# Nanobody substitutions against a DUF5641 domain protein

The target is a DUF5641 domain-containing protein from *Trichonephila clavipes*.

Target sequence: MENQLVLLKDLNTKPLDWPMGSILEVFPGSDGLVRVVNVKTSTGILKRAITKVVPLPIPVDPASVEKNI

Starting nanobody, numbered sequentially along the chain: QVQLQESGGGLVQAGGSLRLSCTVSGRILSYSVMGWFRQAAGKGREFVAAMSVSNGSAYHTDSVKGRFTISKDSAKNTMYLQMNSLKPEDTAVYYCAHGGIVYNLRDRAQYNNWGQGTQVTVSS

Computed backbone of the complex, before any changes:
């Protein structure tokens, strides 16, 4: 299952060392702004602030999953 | 390519109720946002409500909060807008919309697929 690819920002490391993940879902705040997302990584699912993920400019993975809403 | 089709619009008396439907076809990603916007005559398209497809978390604009409810039926691949306590000010063409990554649910520019709209007219 492939979603928007992101890097997980870590202020203690260089950007080339940031782990990769994919966005699984977004959590809108009470004001309509998305501040938190769930990101799938090789070790599991992490809930991260949107400011701590960096979207990659590469295409969404070709194994896109068709699903109902 | 996501395709959207609205239905359920019509003429209703003030205080009445109406349920709009948006049938979805095409590819949907888990992080997608679906929403409702409306456009009154001579006005711009304004945000009504939206939700995260994966978890159903929703946000409604203040003027409809408590009266309108966005929801979905995954088995029918359909999003709904239940509109209660309708007012003449709710008269508009209602559009369903879809976006991938949407950071601001109110920002119409972040939605990249739209239906053709369904007219809702609320008489006094």
């Amino acid at each position: 299952m492939e979603n928007q690819l992101v890097l997980l920002k870590d202020l203690n490391t260089k950007p080339l060392d940031w782990p990769m993940g994919s966005i699984l879902e977004v959590f809108p705040g009470s004001d309509g702004l998305v501040r938190v997302v769930n990101v799938k990584t090789s070790t599991g699912i992490l809930k991260r602030a949107i400011t701590k993920v960096v979207p990659l400019p590469i295409p969404v993975d070709p194994a896109s999953v068709e699903k109902n809403i | 390519q996501v395709q959207l089709q609205e239905s359920g619009g019509g003429l209703v008396q003030a205080g009445g109720s109406l349920r709009l439907s948006c049938t979805v076809s095409g590819r949907i990603l888990s992080y997608s946002v679906m929403g409702w916007f409306r456009q009154a005559a001579g006005k711009g398209r304004e945000f009504v409500a939206a939700m995260s497809v994966s978890n159903g978390s929703a946000y409604h604009t203040d003027s409809v909060k408590g009266r309108f409810t966005i929801s979905k039926d995954s088995a029918k691949n359909t999003m709904y807008l239940q509109m209660n306590s309708l007012k003449p000010e709710d008269t508009a063409v209602y559009y369903c919309a879809h976006g991938g990554i949407v950071y601001n649910l109110r920002d119409r520019a972040q939605y990249n697929n739209w239906g053709q709209g369904t007219q809702v007219t609320v008489s006094s």

Every structure and effect described here is computed rather than measured.

## I28T and L105P

Problem: In the binder's CDR1, Ile28 rests against target Lys67 and Ile69. In CDR3, Leu105 meets target Pro28 and forms a backbone hydrogen bond with Gly32. Keep or toss I28T with L105P?

Solution: Toss; predicted binding worsens, with no reliable placement on the target. Proline lacks a backbone NH, which may break the Gly32 bond, though Thr28 could also contribute.

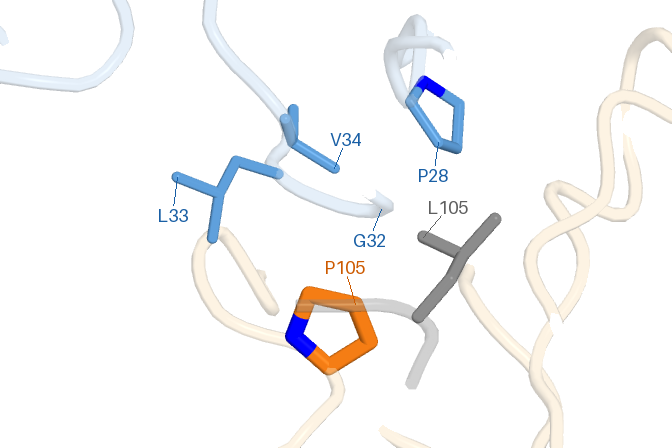
L105P near target Pro28 and Gly32, with the old side chain gray, the new one orange and target residues blue. Only one of the repeated predictions is pictured each time, with dashes for its possible hydrogen bonds; some don't hold up in repeat predictions, and the text doesn't count them.

## Y31T, S52W and I101L

Problem: Binder Tyr31 and Ile101 both touch target Gln4 and Ile23, while CDR2's Ser52 hydrogen-bonds to the target's Val26 backbone. Would Y31T, S52W and I101L bind more tightly or more loosely?

Solution: More loosely, the model predicts, and the pose is uncertain. Tryptophan may crowd the target strand, but no substitution is isolated.

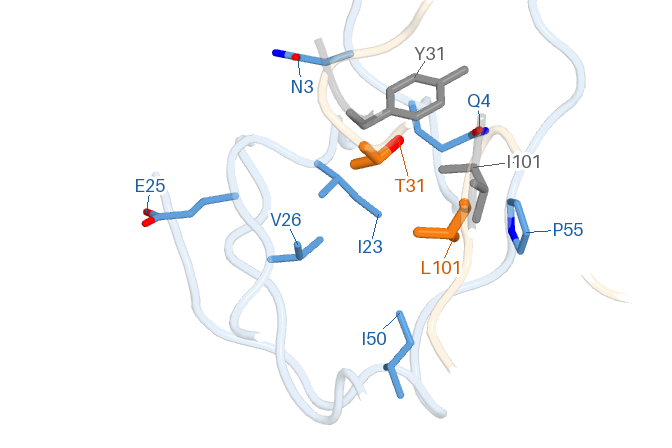
Y31T and I101L near target Gln4 and Ile23.

## L29S and S57M

Problem: Binder Leu29 touches target Val60, and binder Ser57 touches target Pro28. Do L29S and S57M gain or lose affinity?

Solution: They gain predicted affinity, and this variant becomes the baseline. Ser29 hydrogen-bonds to the target's Met1 backbone, and Met57 spans target Phe27 and Pro28, plausibly a good match for its long, nonpolar chain. Either or both could be responsible.

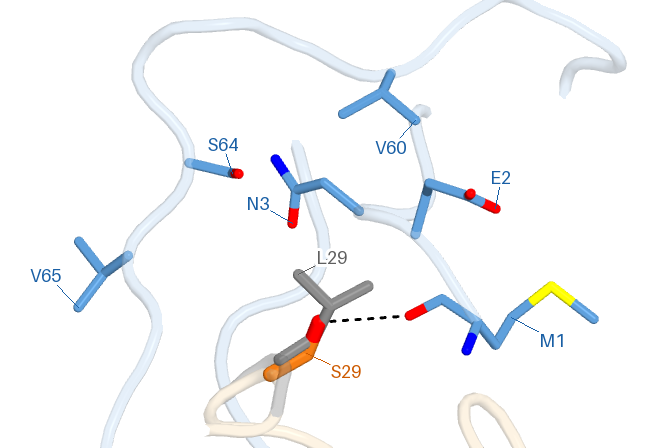
L29S amid target Met1, Asn3 and Val60.

## N55R

Problem: CDR2's Asn55 hydrogen-bonds to target Glu25 and the Val26 backbone, and touches Phe27. Is N55R one to keep?

Solution: Toss it; modelled binding is far worse, without a dependable pose. Despite its attractive charge beside Glu25, arginine is probably too long to reproduce asparagine's close hydrogen bonds.

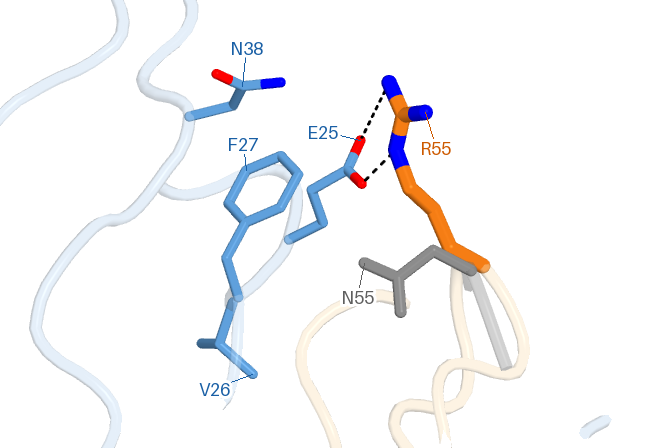
N55R beside target Glu25, Val26 and Phe27.

## S29L, G100A and L105F

Problem: Binder Ser29 bonds to the target's Met1 backbone, Gly100 has no stable contact, and Leu105 meets target Pro28 and Gly32. Is binding tighter or looser with S29L, G100A and L105F?

Solution: Looser, by prediction. Phe105 adds target Val26 and Val34, and Ala100 stays unengaged. Leu29 trades its hydrogen bond for contact with target Glu2, while binder Tyr31 loses bonds to the target's Glu2 and Leu24 backbones. Those CDR1 losses may outweigh the extra packing.

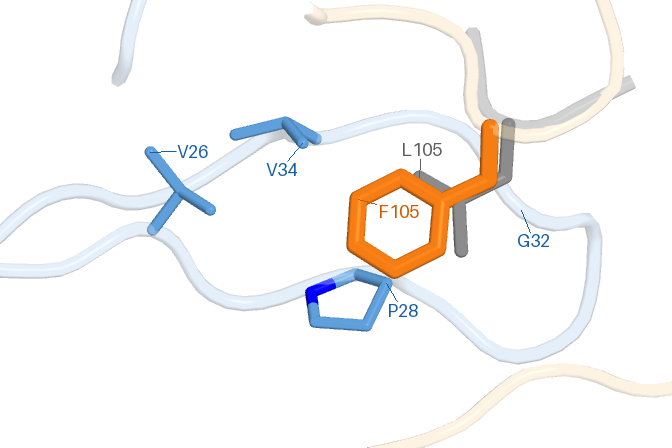
L105F among target Val26, Pro28, Gly32 and Val34.

## R27T, Y59Q and L105Y

Problem: Binder Arg27 engages target Glu66 and Lys67, Tyr59 lies along target Ser30, Asp31 and Gly32, and Leu105 sits beside that same loop. What do R27T, Y59Q and L105Y do to affinity?

Solution: Predicted affinity falls sharply, and no convincing complex emerges. Losing Tyr59's flat ring or adding a hydroxyl at 105 might disturb the grip on the loop.

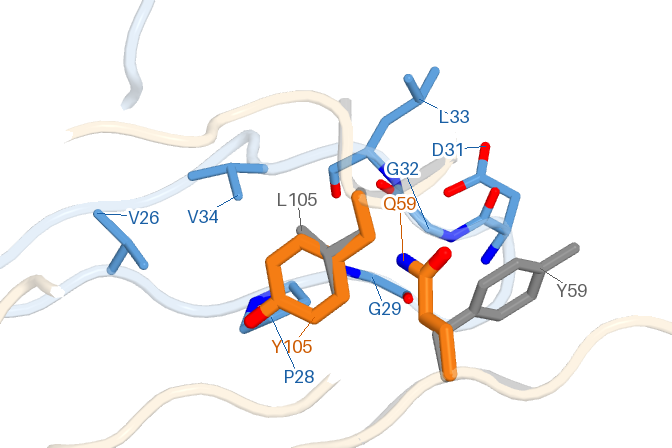
Y59Q and L105Y near target Pro28, Asp31 and Gly32, overlaid on the baseline pose.

## I101P

Problem: CDR3's Ile101 leans on target Gln4 and Ile23. Keep or toss I101P?

Solution: Keep; predicted binding improves, giving a new baseline. Pro101 retains both partners and adds target Asn3, although binder Tyr31 loses a bond to the Gln4 backbone. Proline may stiffen CDR3 in a useful shape.

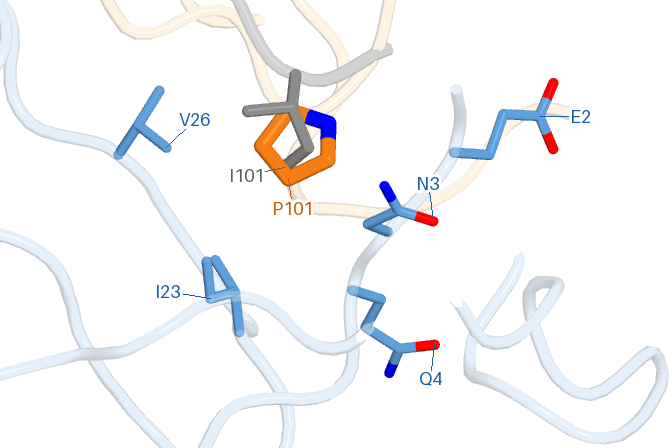
I101P near target Asn3, Gln4 and Ile23.

## N55R and N104W

Problem: Binder Asn55 bonds to target Glu25 and Val26, and binder Asn104 touches target Leu33. Would N55R with N104W tighten or loosen binding?

Solution: The model expects much looser binding. Trp104 still touches Leu33, and Arg55 forms a salt bridge with Glu25, but binder positions 55 and 52 both lose their Val26 backbone bonds. Charge pairing seems a poor substitute for them.

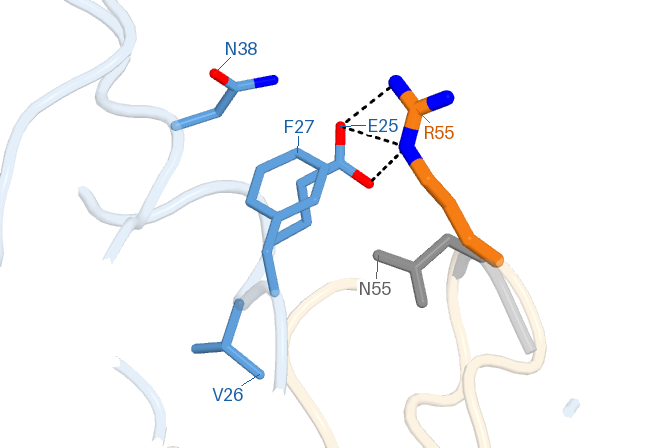
N55R against target Glu25, Val26 and Phe27.

## I28T, P101I and R106T

Problem: Binder Ile28 engages target Lys67 and Ile69, Pro101 meets target Asn3, Gln4 and Ile23, and Arg106 grazes target Asp31. Do I28T, P101I and R106T gain or lose affinity?

Solution: They lose a great deal of predicted affinity, and the pose moves. Thr28 bonds to the Lys67 backbone but leaves Ile69, Ile101 gives up Asn3, and Thr106 has no lasting contact. Undoing the helpful proline probably explains part of the drop.

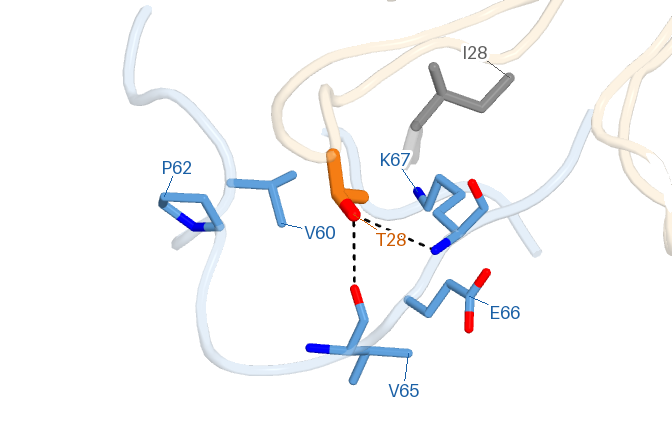
I28T near target Glu66 and Lys67, with the previous binder overlaid on the new pose.

## N55R, V102W and N104Y

Problem: Binder Asn55 bonds to target Glu25 and Val26, Val102 brushes target Val26 and Val34, and Asn104 meets target Leu33. Keep or toss N55R, V102W and N104Y?

Solution: Toss; computed binding is far worse, and the placement unreliable. N55R was similarly damaging alone, so this says little about the aromatics.

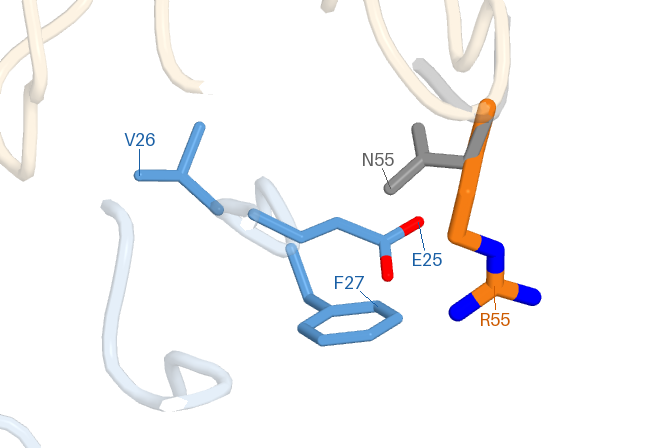
N55R near target Glu25, Val26 and Phe27, overlaid on the baseline pose.

## N104P and N113F

Problem: In CDR3, Asn104 touches target Leu33 and Asn113 skims target Glu2. Is binding tighter or looser with N104P and N113F?

Solution: Much looser, in a prediction that settles on no trustworthy pose. Proline might distort the backbone between binder Tyr103 and Leu105, which both hydrogen-bond to the target, but Phe113 cannot be ruled out.

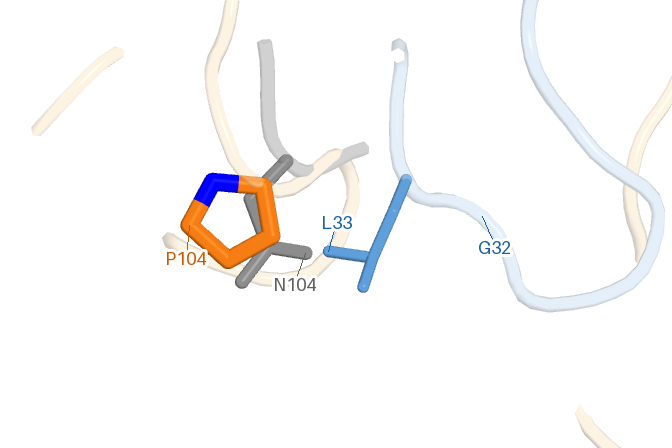
N104P beside target Gly32 and Leu33, overlaid on the baseline pose.

## N55Q and R106K

Problem: Binder Asn55 links target Glu25 and the Val26 backbone, while Arg106 just reaches target Asp31. How does affinity respond to the conservative pair N55Q and R106K?

Solution: Predicted affinity drops steeply. Lys106 still grazes Asp31, and Gln55 bonds to Glu25 and touches target Phe27. However, binder positions 55 and 52 lose their Val26 bonds, suggesting that one extra methylene is too much.

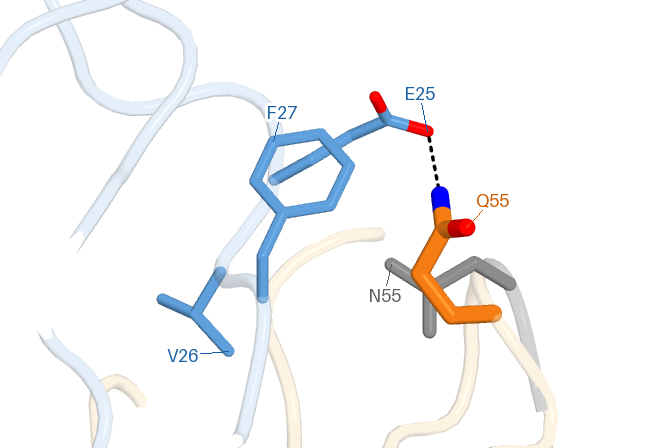
N55Q beside target Glu25, Val26 and Phe27.

## N55M

Problem: Binder Asn55 offers its amide to target Glu25 and Val26. Keep or toss the nonpolar N55M?

Solution: Toss; modelled binding is far worse, with the pose in doubt. Methionine is longer and cannot donate side-chain hydrogen bonds, so it presumably satisfies neither partner.

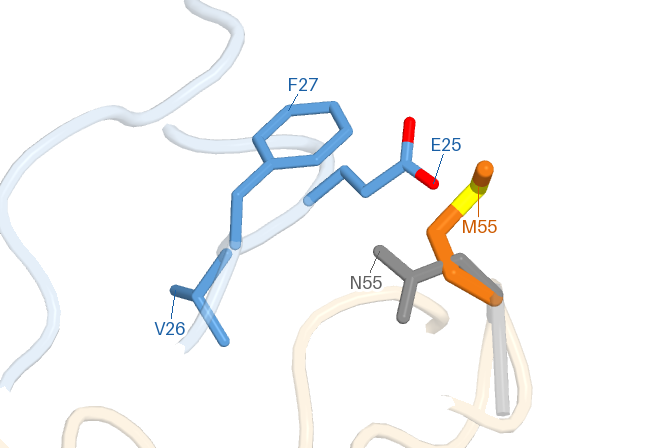
N55M near target Glu25, Val26 and Phe27, overlaid on the baseline pose.

## R27T, Y31H and L105F

Problem: Binder Arg27 engages target Glu66, Lys67 and Asn68. Tyr31 meets target Gln4, Ile23 and the Leu24 backbone, and Leu105 meets target Pro28 and Gly32. Would R27T, Y31H and L105F bind more tightly or more loosely?

Solution: More tightly, the model predicts, making this the baseline. Thr27 leaves the target's tail and merely brushes Met1. His31 keeps tyrosine's partners, adds target Asn3 and bonds to the Gln4 backbone, while Phe105 adds target Val26 and Val34. A smaller polar ring at 31 and fuller packing at 105 may both help, though the credit cannot be divided.

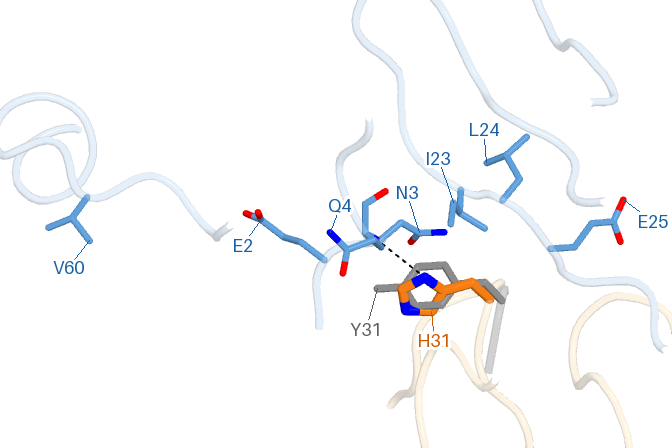
Y31H among target Asn3, Gln4, Ile23 and Leu24.

## A109G

Problem: CDR3's Ala109 makes no persistent target contact. Does A109G gain or lose affinity?

Solution: Neither; predicted affinity is about the same, and the baseline stays. Gly109 is equally unengaged, so the missing methyl probably matters little.

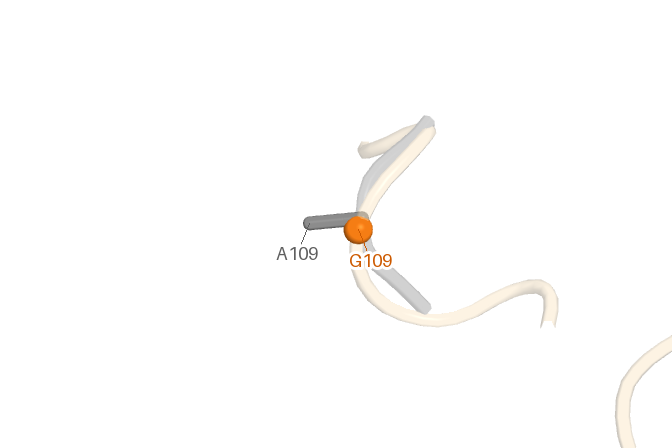
A109G, with no target residue near enough to draw.

## V33Y, N104H and R106K

Problem: Binder Val33 grazes target Val26, Asn104 touches target Leu33, and Arg106 now bonds to the target's Asp31 backbone. Keep or toss V33Y, N104H and R106K?

Solution: Toss; predicted binding worsens greatly, without a credible pose. Tyrosine may overfill the space near Val26, or lysine may miss the Asp31 bond; the cause is unresolved.

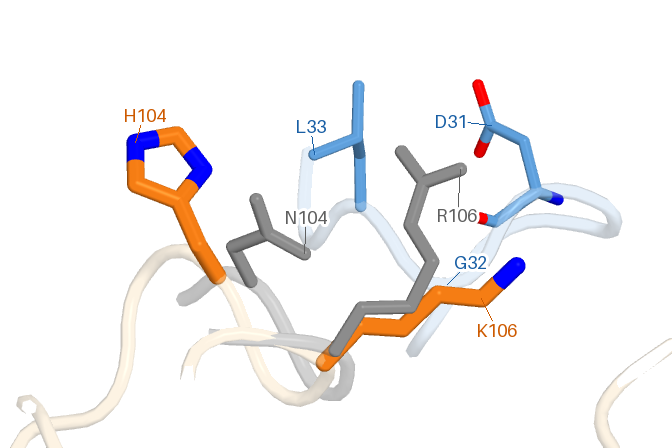
R106K and N104H near target Asp31, Gly32 and Leu33, overlaid on the baseline pose.

## I28T, Y59Q and V102I

Problem: Binder Ile28 now only brushes target Met1, Tyr59 covers target Ser30 through Gly32, and Val102 skims target Val26 and Val34. Do I28T, Y59Q and V102I tighten or loosen binding?

Solution: They loosen it greatly in the model, leaving the pose uncertain. Tyr59 has the most contact to lose, making it a suspect, though Y59Q is never tested alone.

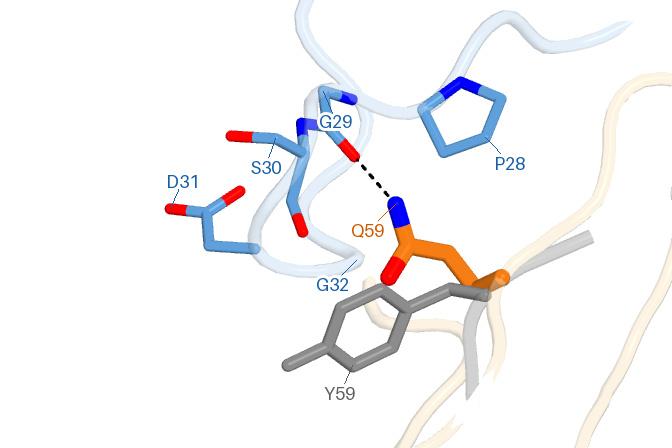
Y59Q along target Ser30, Asp31 and Gly32.

## F105I

Problem: Binder Phe105 nestles among target Val26, Pro28, Gly32 and Val34. Does F105I gain or lose affinity?

Solution: It loses heavily by prediction, with no secure placement. Being hydrophobic appears insufficient: isoleucine branches next to the backbone and probably cannot fill the ring's space.

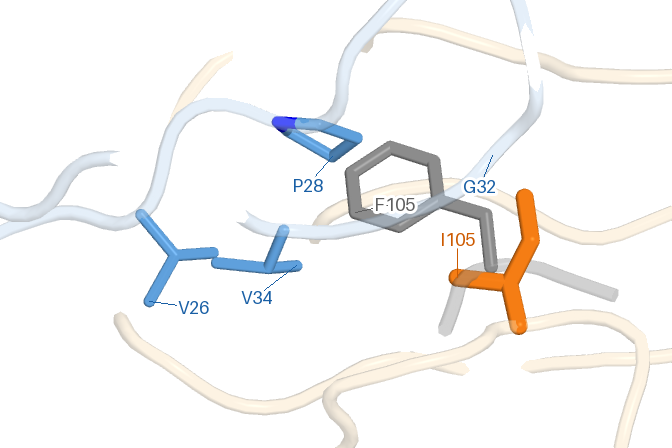
F105I among target Val26, Pro28, Gly32 and Val34.

## V102A and F105L

Problem: Binder Val102 lightly touches target Val26 and Val34, which Phe105 also covers. Keep or toss V102A with F105L?

Solution: Toss; computed binding is far worse. Ala102 only grazes Val34, and Leu105 retains target Pro28 and Gly32 but loses both valines. Shrinking both side chains likely leaves this hydrophobic patch underfilled.

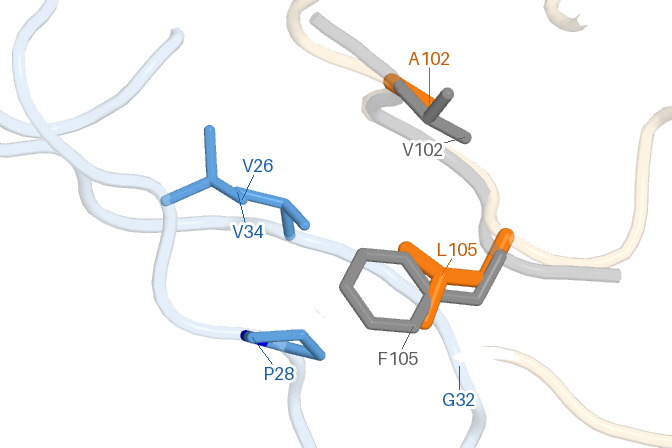
F105L and V102A near target Val26, Pro28, Gly32 and Val34.

## What this target wants from a binder

The best design carries R27T, L29S, Y31H, S57M, I101P and L105F. Its predicted binding is far better than the starting nanobody's, with moderate confidence in the interface.

Final sequence: QVQLQESGGGLVQAGGSLRLSCTVSGTISSHSVMGWFRQAAGKGREFVAAMSVSNGMAYHTDSVKGRFTISKDSAKNTMYLQMNSLKPEDTAVYYCAHGGPVYNFRDRAQYNNWGQGTQVTVSS

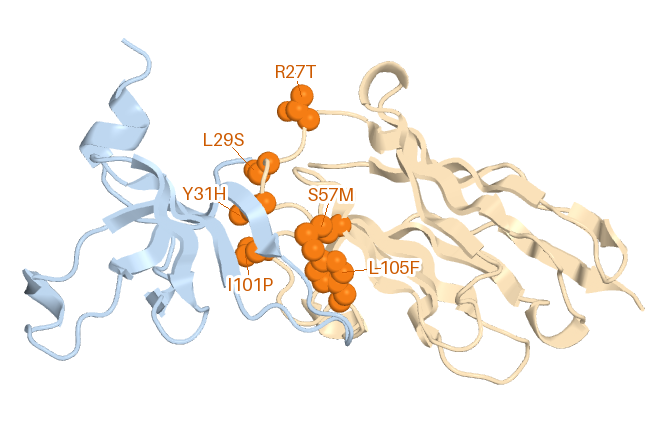
The final complex, with the target pale blue, the binder pale orange and substituted side chains as orange spheres.

The predictions favor short polar side chains along the target's Leu24 to Val26 strand, supplied by binder Ser30, Ser52, Ser54 and especially Asn55. Near the target's N-terminus they favor Pro101 and, as parts of successful combinations, Ser29 and His31. The starting contacts with the target's C-terminal tail appear dispensable.

Nonpolar packing seems to suit the neighboring surface: binder Met57 on target Phe27 and Pro28, and Phe105 reaching target Val26 and Val34. Binder Tyr59, Tyr103, Asn104 and Arg106 complete the hold on the target's Ser30 to Val34 loop, with backbone hydrogen bonds from positions 103 and 105.

The predictions argue most clearly against longer side chains at binder position 55, even with a complementary charge, and against isoleucine at 105. Proline at 104 or 105 and glutamine at 59 also look risky, though they appear only alongside other substitutions.